Minibinder design against Csm2

The starting design was a 70-residue helical minibinder, modelled lying across a mostly helical face of the bacterial CRISPR type III A-associated protein Csm2.

Target sequence: MTERPAEPFRDRWARLSVCEQMANIGSEVGRGLNWRNKGNEDQSRKAVIRALDLLNLSLDTVRPFSRLKEFARLREALVDYFFESNQFASSEKLWRSYFDHFNYFARRNR

Starting binder sequence: MKYSKLYYKYSNPKSREKQKEKLFIKFYKQLGSLEEAKKEFIELIPPYLKKNPKKKRKFLKKLVKAAKKQ

The two are predicted to dock like this:
């Protein structure tokens, strides 16, 4: 019942590069897309919730404002696609392409 | 129970609206100006809200009100 302090994961997260953060977020979004393709909306949303929690940690520390705006736009688009009516008209191809960009740079920079 | 609370956070429209308020507050804190924060946050607004001036103004007014309470 009583919450106990957890290890400060947010500090470890903040030490990752932006590319590393986005690669991890993209991995969860990819899992969400895979589950949706299998028709399992519950598992799809669970994966995306993990992605959104990670993105929220990035939003707490990100600078400069142009990056805060980009990540804010990403969060709104993800919620729209997975939990609302996709008013931004995102596609699976868009999501995979967007996150593949960060996977490439994360691998190059280690 | 923890998962149910997190799921509700994103699946419930009022909870999503609260998340947008928190995001707007982050915009305000980084820009230092409510007017600049409003200008920049408009770019995040879904098309249906952008195309309805009355709903857009009402939504932005809620965000400004939340930011002023900080």
């Amino acid at each position: 019942m009583t919450e106990r302090p957890a290890e400060p994961f947010r500090d470890r997260w903040a030490r990752l590069s932006v590319c590393e953060q986005m690669a991890n977020i993209g991995s969860e979004v990819g899992r969400g897309l895979n589950w949706r393709n299998k028709g399992n909306e519950d598992q799809s949303r669970k994966a995306v919730i993990r992605a959104l929690d990670l993105l929220n940690l990035s939003l707490d520390t990100v600078r400069p404002f142009s990056r805060l705006k980009e990540f804010a736009r990403l969060r709104e688009a993800l919620v729209d696609y997975f939990f609302e009516s996709n008013q931004f008209a995102s596609s699976e191809k868009l999501w995979r392409s967007y996150f593949d960009h960060f996977n490439y740079f994360a691998r190059r920079n280690r | 129970m923890k998962y149910s609370k997190l799921y509700y956070k994103y699946s419930n429209p009022k909870s999503r609206e609260k998340q947008k308020e928190k995001l707007f507050i982050k915009f305000y804190k980084q820009l230092g100006s409510l007017e600049e924060a409003k200008k920049e946050f408009i770019e995040l607004i879904p098309p249906y809200l952008k195309k309805n001036p009355k709903k857009k103004r009402k939504f932005l007014k809620k965000l400004v009100k939340a930011a002023k309470k900080q």

The binder's first helix covered the target's Ile49 and Phe83, its second ran from target Glu84 to Phe65, and its third passed target Lys69 and Arg73 before a loop reached Gln87 and Phe88. All structures and binding outcomes here came from computation, not experiment. Each round mutated the best design so far and was compared with it.

1. Y10R and F27Y. Binder Tyr10 lay against target Ile49, Leu52, Val79 and Phe83 and hydrogen-bonded to Asn56, while binder Phe27 touched target Phe65, Leu68, Lys69 and Ala72. The pair was predicted to impair binding and was dropped. Arg10 formed a salt bridge with target Asp53 but kept only Ile49 of its old partners, whereas Tyr27 lost just Lys69. The new charge pair may not have repaid the lost hydrophobic packing.

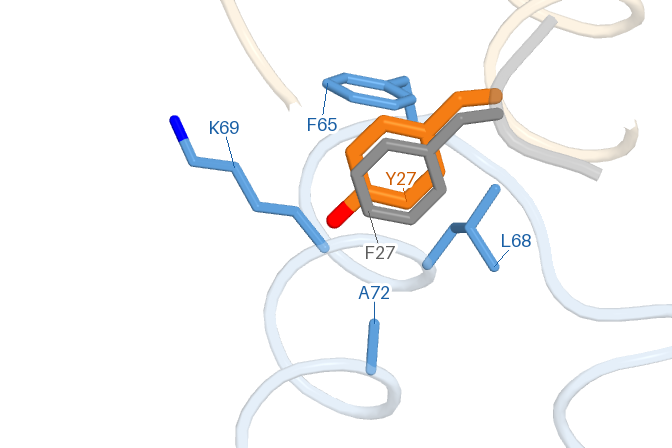
F27Y beside target Phe65, Leu68, Lys69 and Ala72, with the old side chain gray, the new one orange and target residues blue. Each close-up shows one of several predicted models, with close polar atoms joined by dashes; the text goes by what most predictions agree on, which may be fewer bonds.

2. Y7L and F27L. Binder Tyr7 hydrogen-bonded to target Arg45 and rested on it, Ile49 and Phe83; Phe27 spanned the patch around target Phe65. These mutations were predicted to improve binding, and both were carried forward. Leu7 touched only target Ile49 and Leu27 only Phe65, while binder Lys26 traded its salt bridge with target Asp60 for a hydrogen bond to the Leu59 backbone. Smaller side chains may have let the helices settle better, though the contacts alone did not explain the gain.

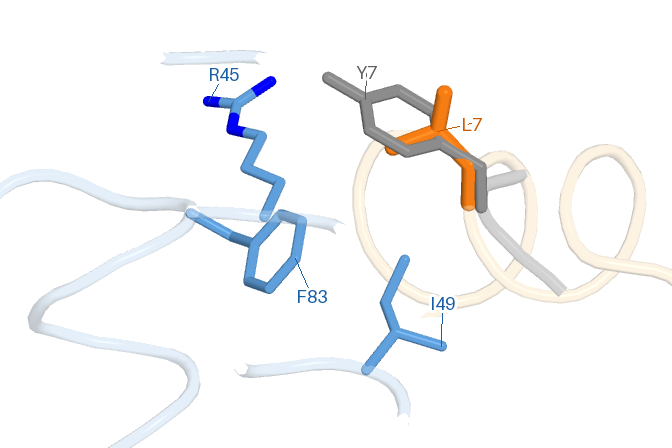
Y7L near target Arg45, Ile49 and Phe83.

3. L44V and K51A. Binder Leu44, in the third helix, leaned on target Lys69 and Arg73, and Lys51, in the loop, had no lasting target contact. The combination was predicted to impair binding and was set aside. Val44 touched target Lys69 and Ala72, Ala51 stayed clear, and binder Glu43 gained a salt bridge to target Lys69. These small shifts offered no clear explanation.

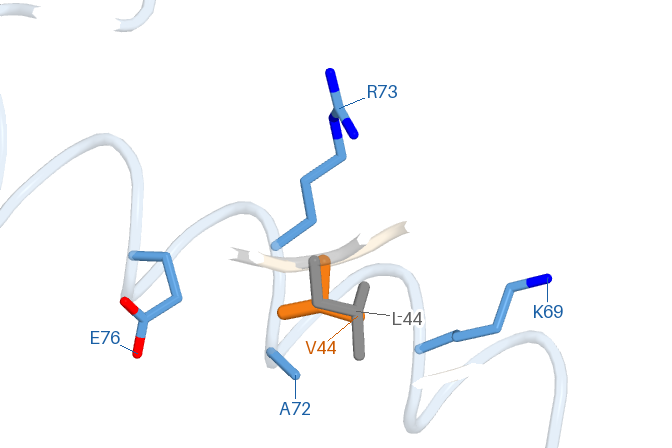
L44V among target Lys69, Ala72, Arg73 and Glu76.

4. Q30A and N52H. Binder Gln30 sat against target Phe65 and Leu68, while Asn52 had no regular partner on the target. A large impairment of binding was predicted, so neither was kept. Ala30 reached only Phe65, His52 remained unengaged, and binder Lys26 and Glu43 lost their hydrogen bonds involving the backbone. Shortening residue 30 may have loosened this end of the interface.

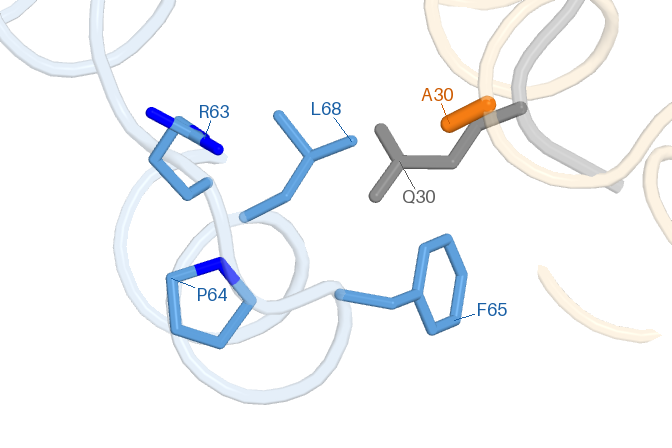
Q30A beside target Arg63, Pro64, Phe65 and Leu68.

5. L23I and P46A. Binder Leu23 touched target Ala72, and Pro46, in the loop, nestled against target Glu76, Asp80, Gln87 and Phe88. Together the mutations were predicted to impair binding severely and were discarded. Ile23 still met Ala72, but Ala46 held none of the proline's contacts. The ring probably supplied both a packing surface and a fixed loop shape.

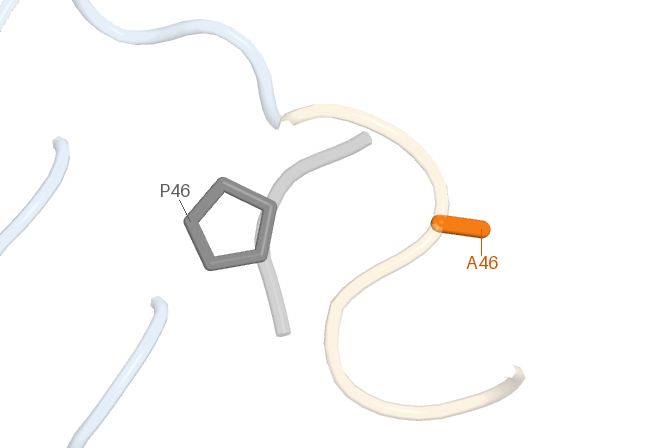
P46A, with the earlier binder laid onto the new pose and no target residue near enough to draw.

6. Y3V and P47Q. Binder Tyr3 covered target Lys46 and Ile49, and Pro47 lay on target Gln87 and Phe88. Binding was predicted to be greatly impaired, and the design was dropped. The variant could not be placed reliably, so its contacts were unknown. Losing a broad aromatic face, a rigid loop residue or both could have been responsible.

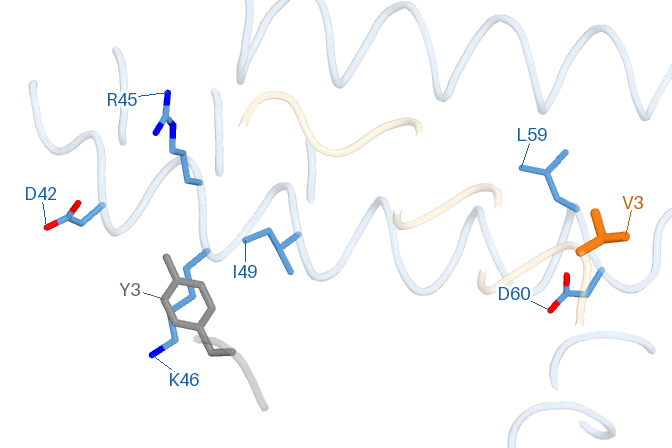
Y3V laid onto the earlier design's pose, with target residues including Asp42, Arg45, Lys46 and Ile49.

7. Y3Q and Y10I. In the binder's first helix, Tyr3 met target Lys46 and Ile49, and Tyr10 met target Leu52, Val79, Phe83 and Asn56. This pair was predicted to impair binding sharply and was not retained. No dependable pose emerged. Isoleucine is hydrophobic but lacks tyrosine's reach and hydroxyl, which may have mattered, although the loss of Tyr3 could also account for the result.

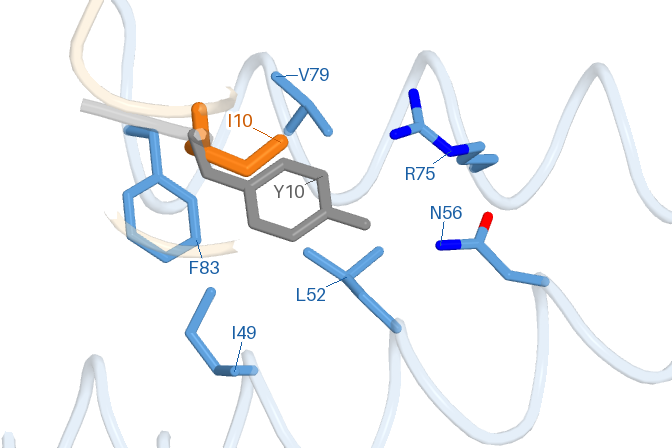
Y10I near target Ile49, Leu52, Asn56, Val79 and Phe83.

8. L44M and P46R. Binder Leu44 touched target Lys69 and Arg73, and Pro46 the surface from target Glu76 to Phe88. The prediction was for heavily impaired binding, and both were discarded. Met44 touched target Lys69 and Ala72, but Arg46 found no stable partner despite the acidic residues nearby. Binder Ile45 left target Glu76 and binder Tyr48 gained hydrogen bonds to target Asp80 and Glu84, suggesting that the loop rearranged without its proline.

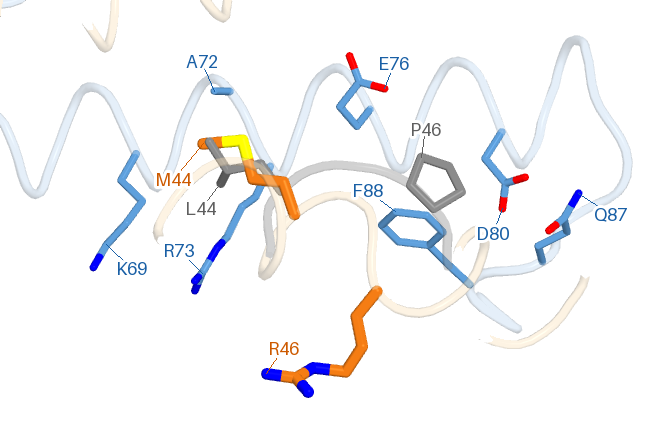
L44M and P46R with target Lys69, Ala72, Arg73, Glu76, Asp80, Gln87 and Phe88.

9. K9R and K26L. Binder Lys9 only grazed target Asn56, while Lys26 lay on target Leu68 and hydrogen-bonded to the Leu59 backbone. Predicted binding was essentially unchanged, so the best design so far stayed. Arg9 was equally peripheral, and Leu26 kept the Leu68 contact without the hydrogen bond, which therefore seemed dispensable.

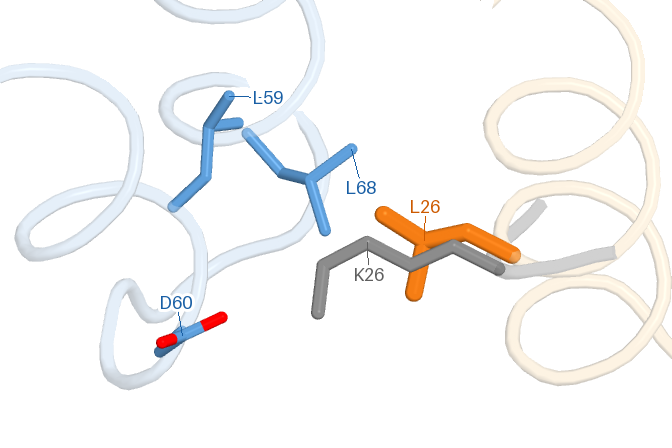
K26L beside target Leu59, Asp60 and Leu68.

10. Y10D and I45R. Binder Tyr10 occupied the hydrophobic patch beside target Asn56, and Ile45, in the loop, touched target Glu76. The mutations were predicted to impair binding drastically and were dropped. The model gave no trustworthy placement. A short, charged aspartate would be expected to suit that patch poorly, especially near target Asp53, though Arg45 in the binder may have contributed.

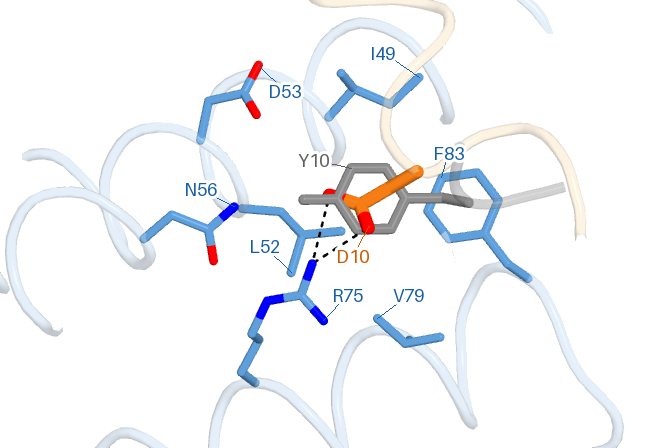
Y10D near target Ile49, Leu52, Asp53, Asn56, Val79 and Phe83.

11. L6Q and E40D. Binder Leu6 rested on target Ile49, while Glu40 touched target Phe65 and formed a salt bridge with Lys69. Binding was predicted to be strongly impaired, so neither was carried forward. Gln6 still met Ile49, and Asp40 kept the salt bridge but lost Phe65. Binder Glu43 and Leu44 also lost contacts, so the shorter acid may have shifted the third helix.

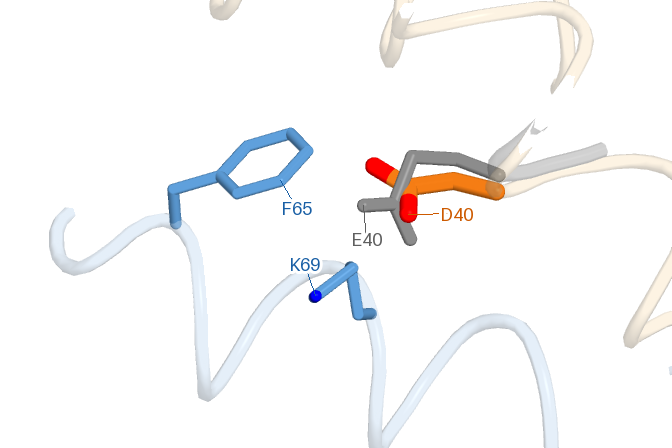
E40D beside target Phe65 and Lys69.

12. L7F and R16H. Binder Leu7 touched target Ile49, and Arg16 lay along target Val79 and formed a salt bridge with Glu84. This variant was predicted to impair binding greatly and was set aside. Its position on the target was uncertain. Histidine, shorter and mostly uncharged, probably could not replace the salt bridge, and a ring at position 7 may have restored unhelpful bulk.

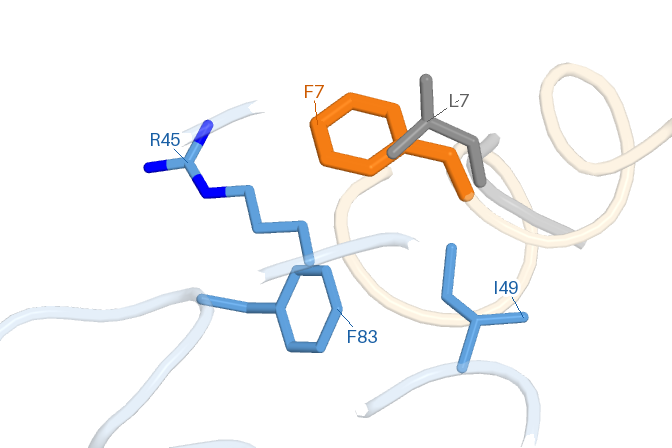
L7F near target Arg45, Ile49 and Phe83.

13. Q30M and E40S. Binder Gln30 and Glu40 both touched target Phe65, with Gln30 also on target Leu68 and Glu40 paired with target Lys69. A steep impairment of binding was predicted, and the pair was dropped. Met30 preserved the packing, but Ser40 merely brushed Phe65 and had no salt bridge. That loss was a plausible cause, though binder Pro46 also slipped from target Asp80 and Phe88.

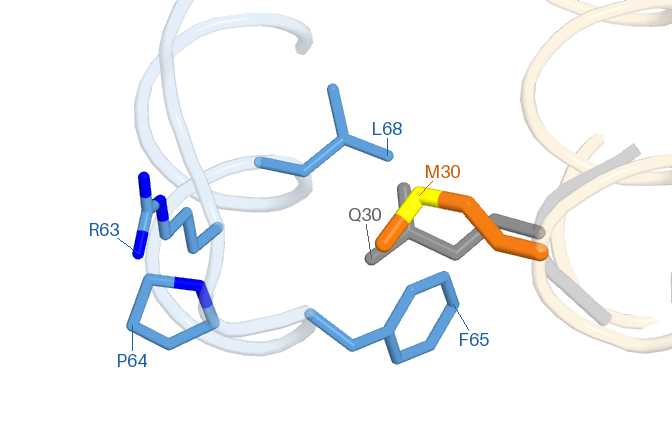
Q30M beside target Arg63, Pro64, Phe65 and Leu68.

14. L7I and L23M. Binder Leu7 sat on target Ile49 and Leu23 on target Ala72. These conservative mutations were predicted to impair binding substantially and were not kept. Ile7 added target Lys46, and Met23 added target Leu59 and Arg75, but binder Tyr3 lost target Ile49 and binder Lys26 lost target Leu68. The new shapes may have gained contacts by displacing their neighbours.

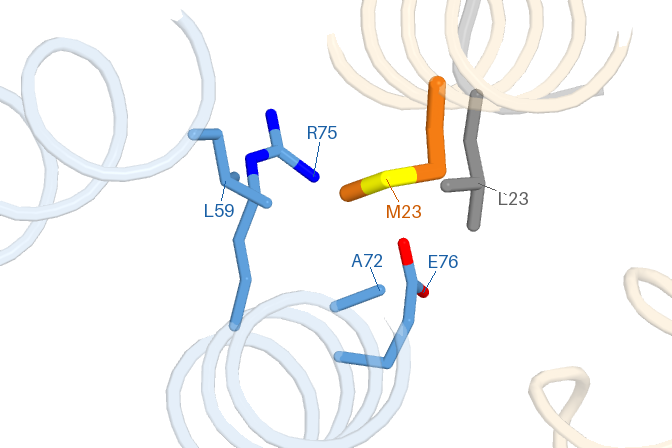
L23M among target Leu59, Ala72, Arg75 and Glu76.

15. R16A and Q30L. In the binder's second helix, Arg16 engaged target Val79 and Glu84, and Gln30 engaged target Phe65 and Leu68. The pair was predicted to impair binding severely and was discarded. As in round 12, which also replaced Arg16, no reliable pose was found. This pointed to a need for its long, charged side chain, without clearing Leu30.

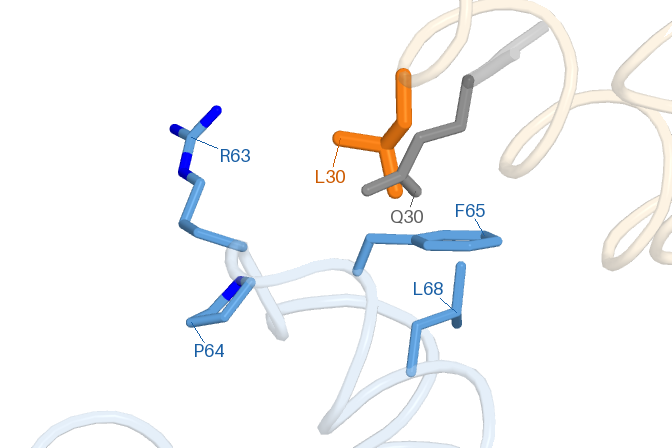
Q30L beside target Arg63, Pro64, Phe65 and Leu68.

16. L6K and L44V. Binder Leu6 touched target Ile49, and Leu44 touched target Lys69 and Arg73. The combination was predicted to improve binding, and both mutations were kept. Lys6 stayed on Ile49 and added a salt bridge to target Asp53, while Val44 met target Ala72 and Arg73. Because L44V had been part of a setback in round 3, and Gln6 had made no such bridge in round 11, the new charge pair was the likelier source of the gain, though neither mutation was tested alone.

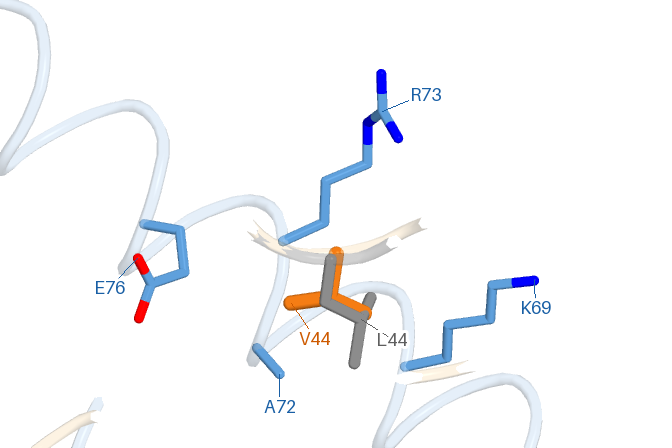
L44V with target Lys69, Ala72, Arg73 and Glu76.

The best design overall came from round 16 and carried L6K, Y7L, F27L and L44V. It had a confidently modelled interface and was predicted to bind far better than the start.

Final binder sequence: MKYSKKLYKYSNPKSREKQKEKLFIKLYKQLGSLEEAKKEFIEVIPPYLKKNPKKKRKFLKKLVKAAKKQ

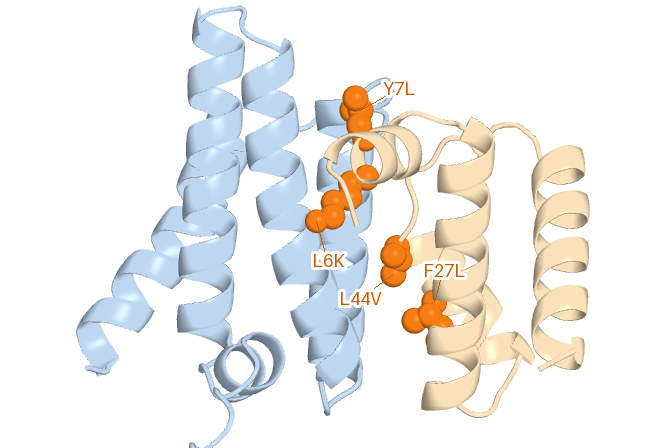
The final complex, with the target pale blue, the binder pale orange and side chains that differ from the start as orange spheres.

Because mutations came in pairs, the preferences at single positions remain inferences. On the target's hydrophobic patch of Ile49, Leu52, Val79 and Phe83, the predictions favored keeping binder Tyr10, with its hydrogen bond to target Asn56, and Tyr3 at the edge. They favored moderate bulk at binder positions 7, 23 and 27, with leucines on target Ile49, Ala72 and Phe65 respectively, alongside binder Gln30 and Val44.

Around this packing, the predictions favored long, charged side chains: binder Lys6 for target Asp53, Arg16 for target Glu84 and Glu40 for target Lys69. They also favored keeping binder Pro46 and Pro47 against the target's Gln87 and Phe88 region, while binder positions 9 and 26 appeared tolerant. The changes to avoid were replacing those tyrosines or prolines, shortening the charged side chains, and adding bulk simply to gain contacts.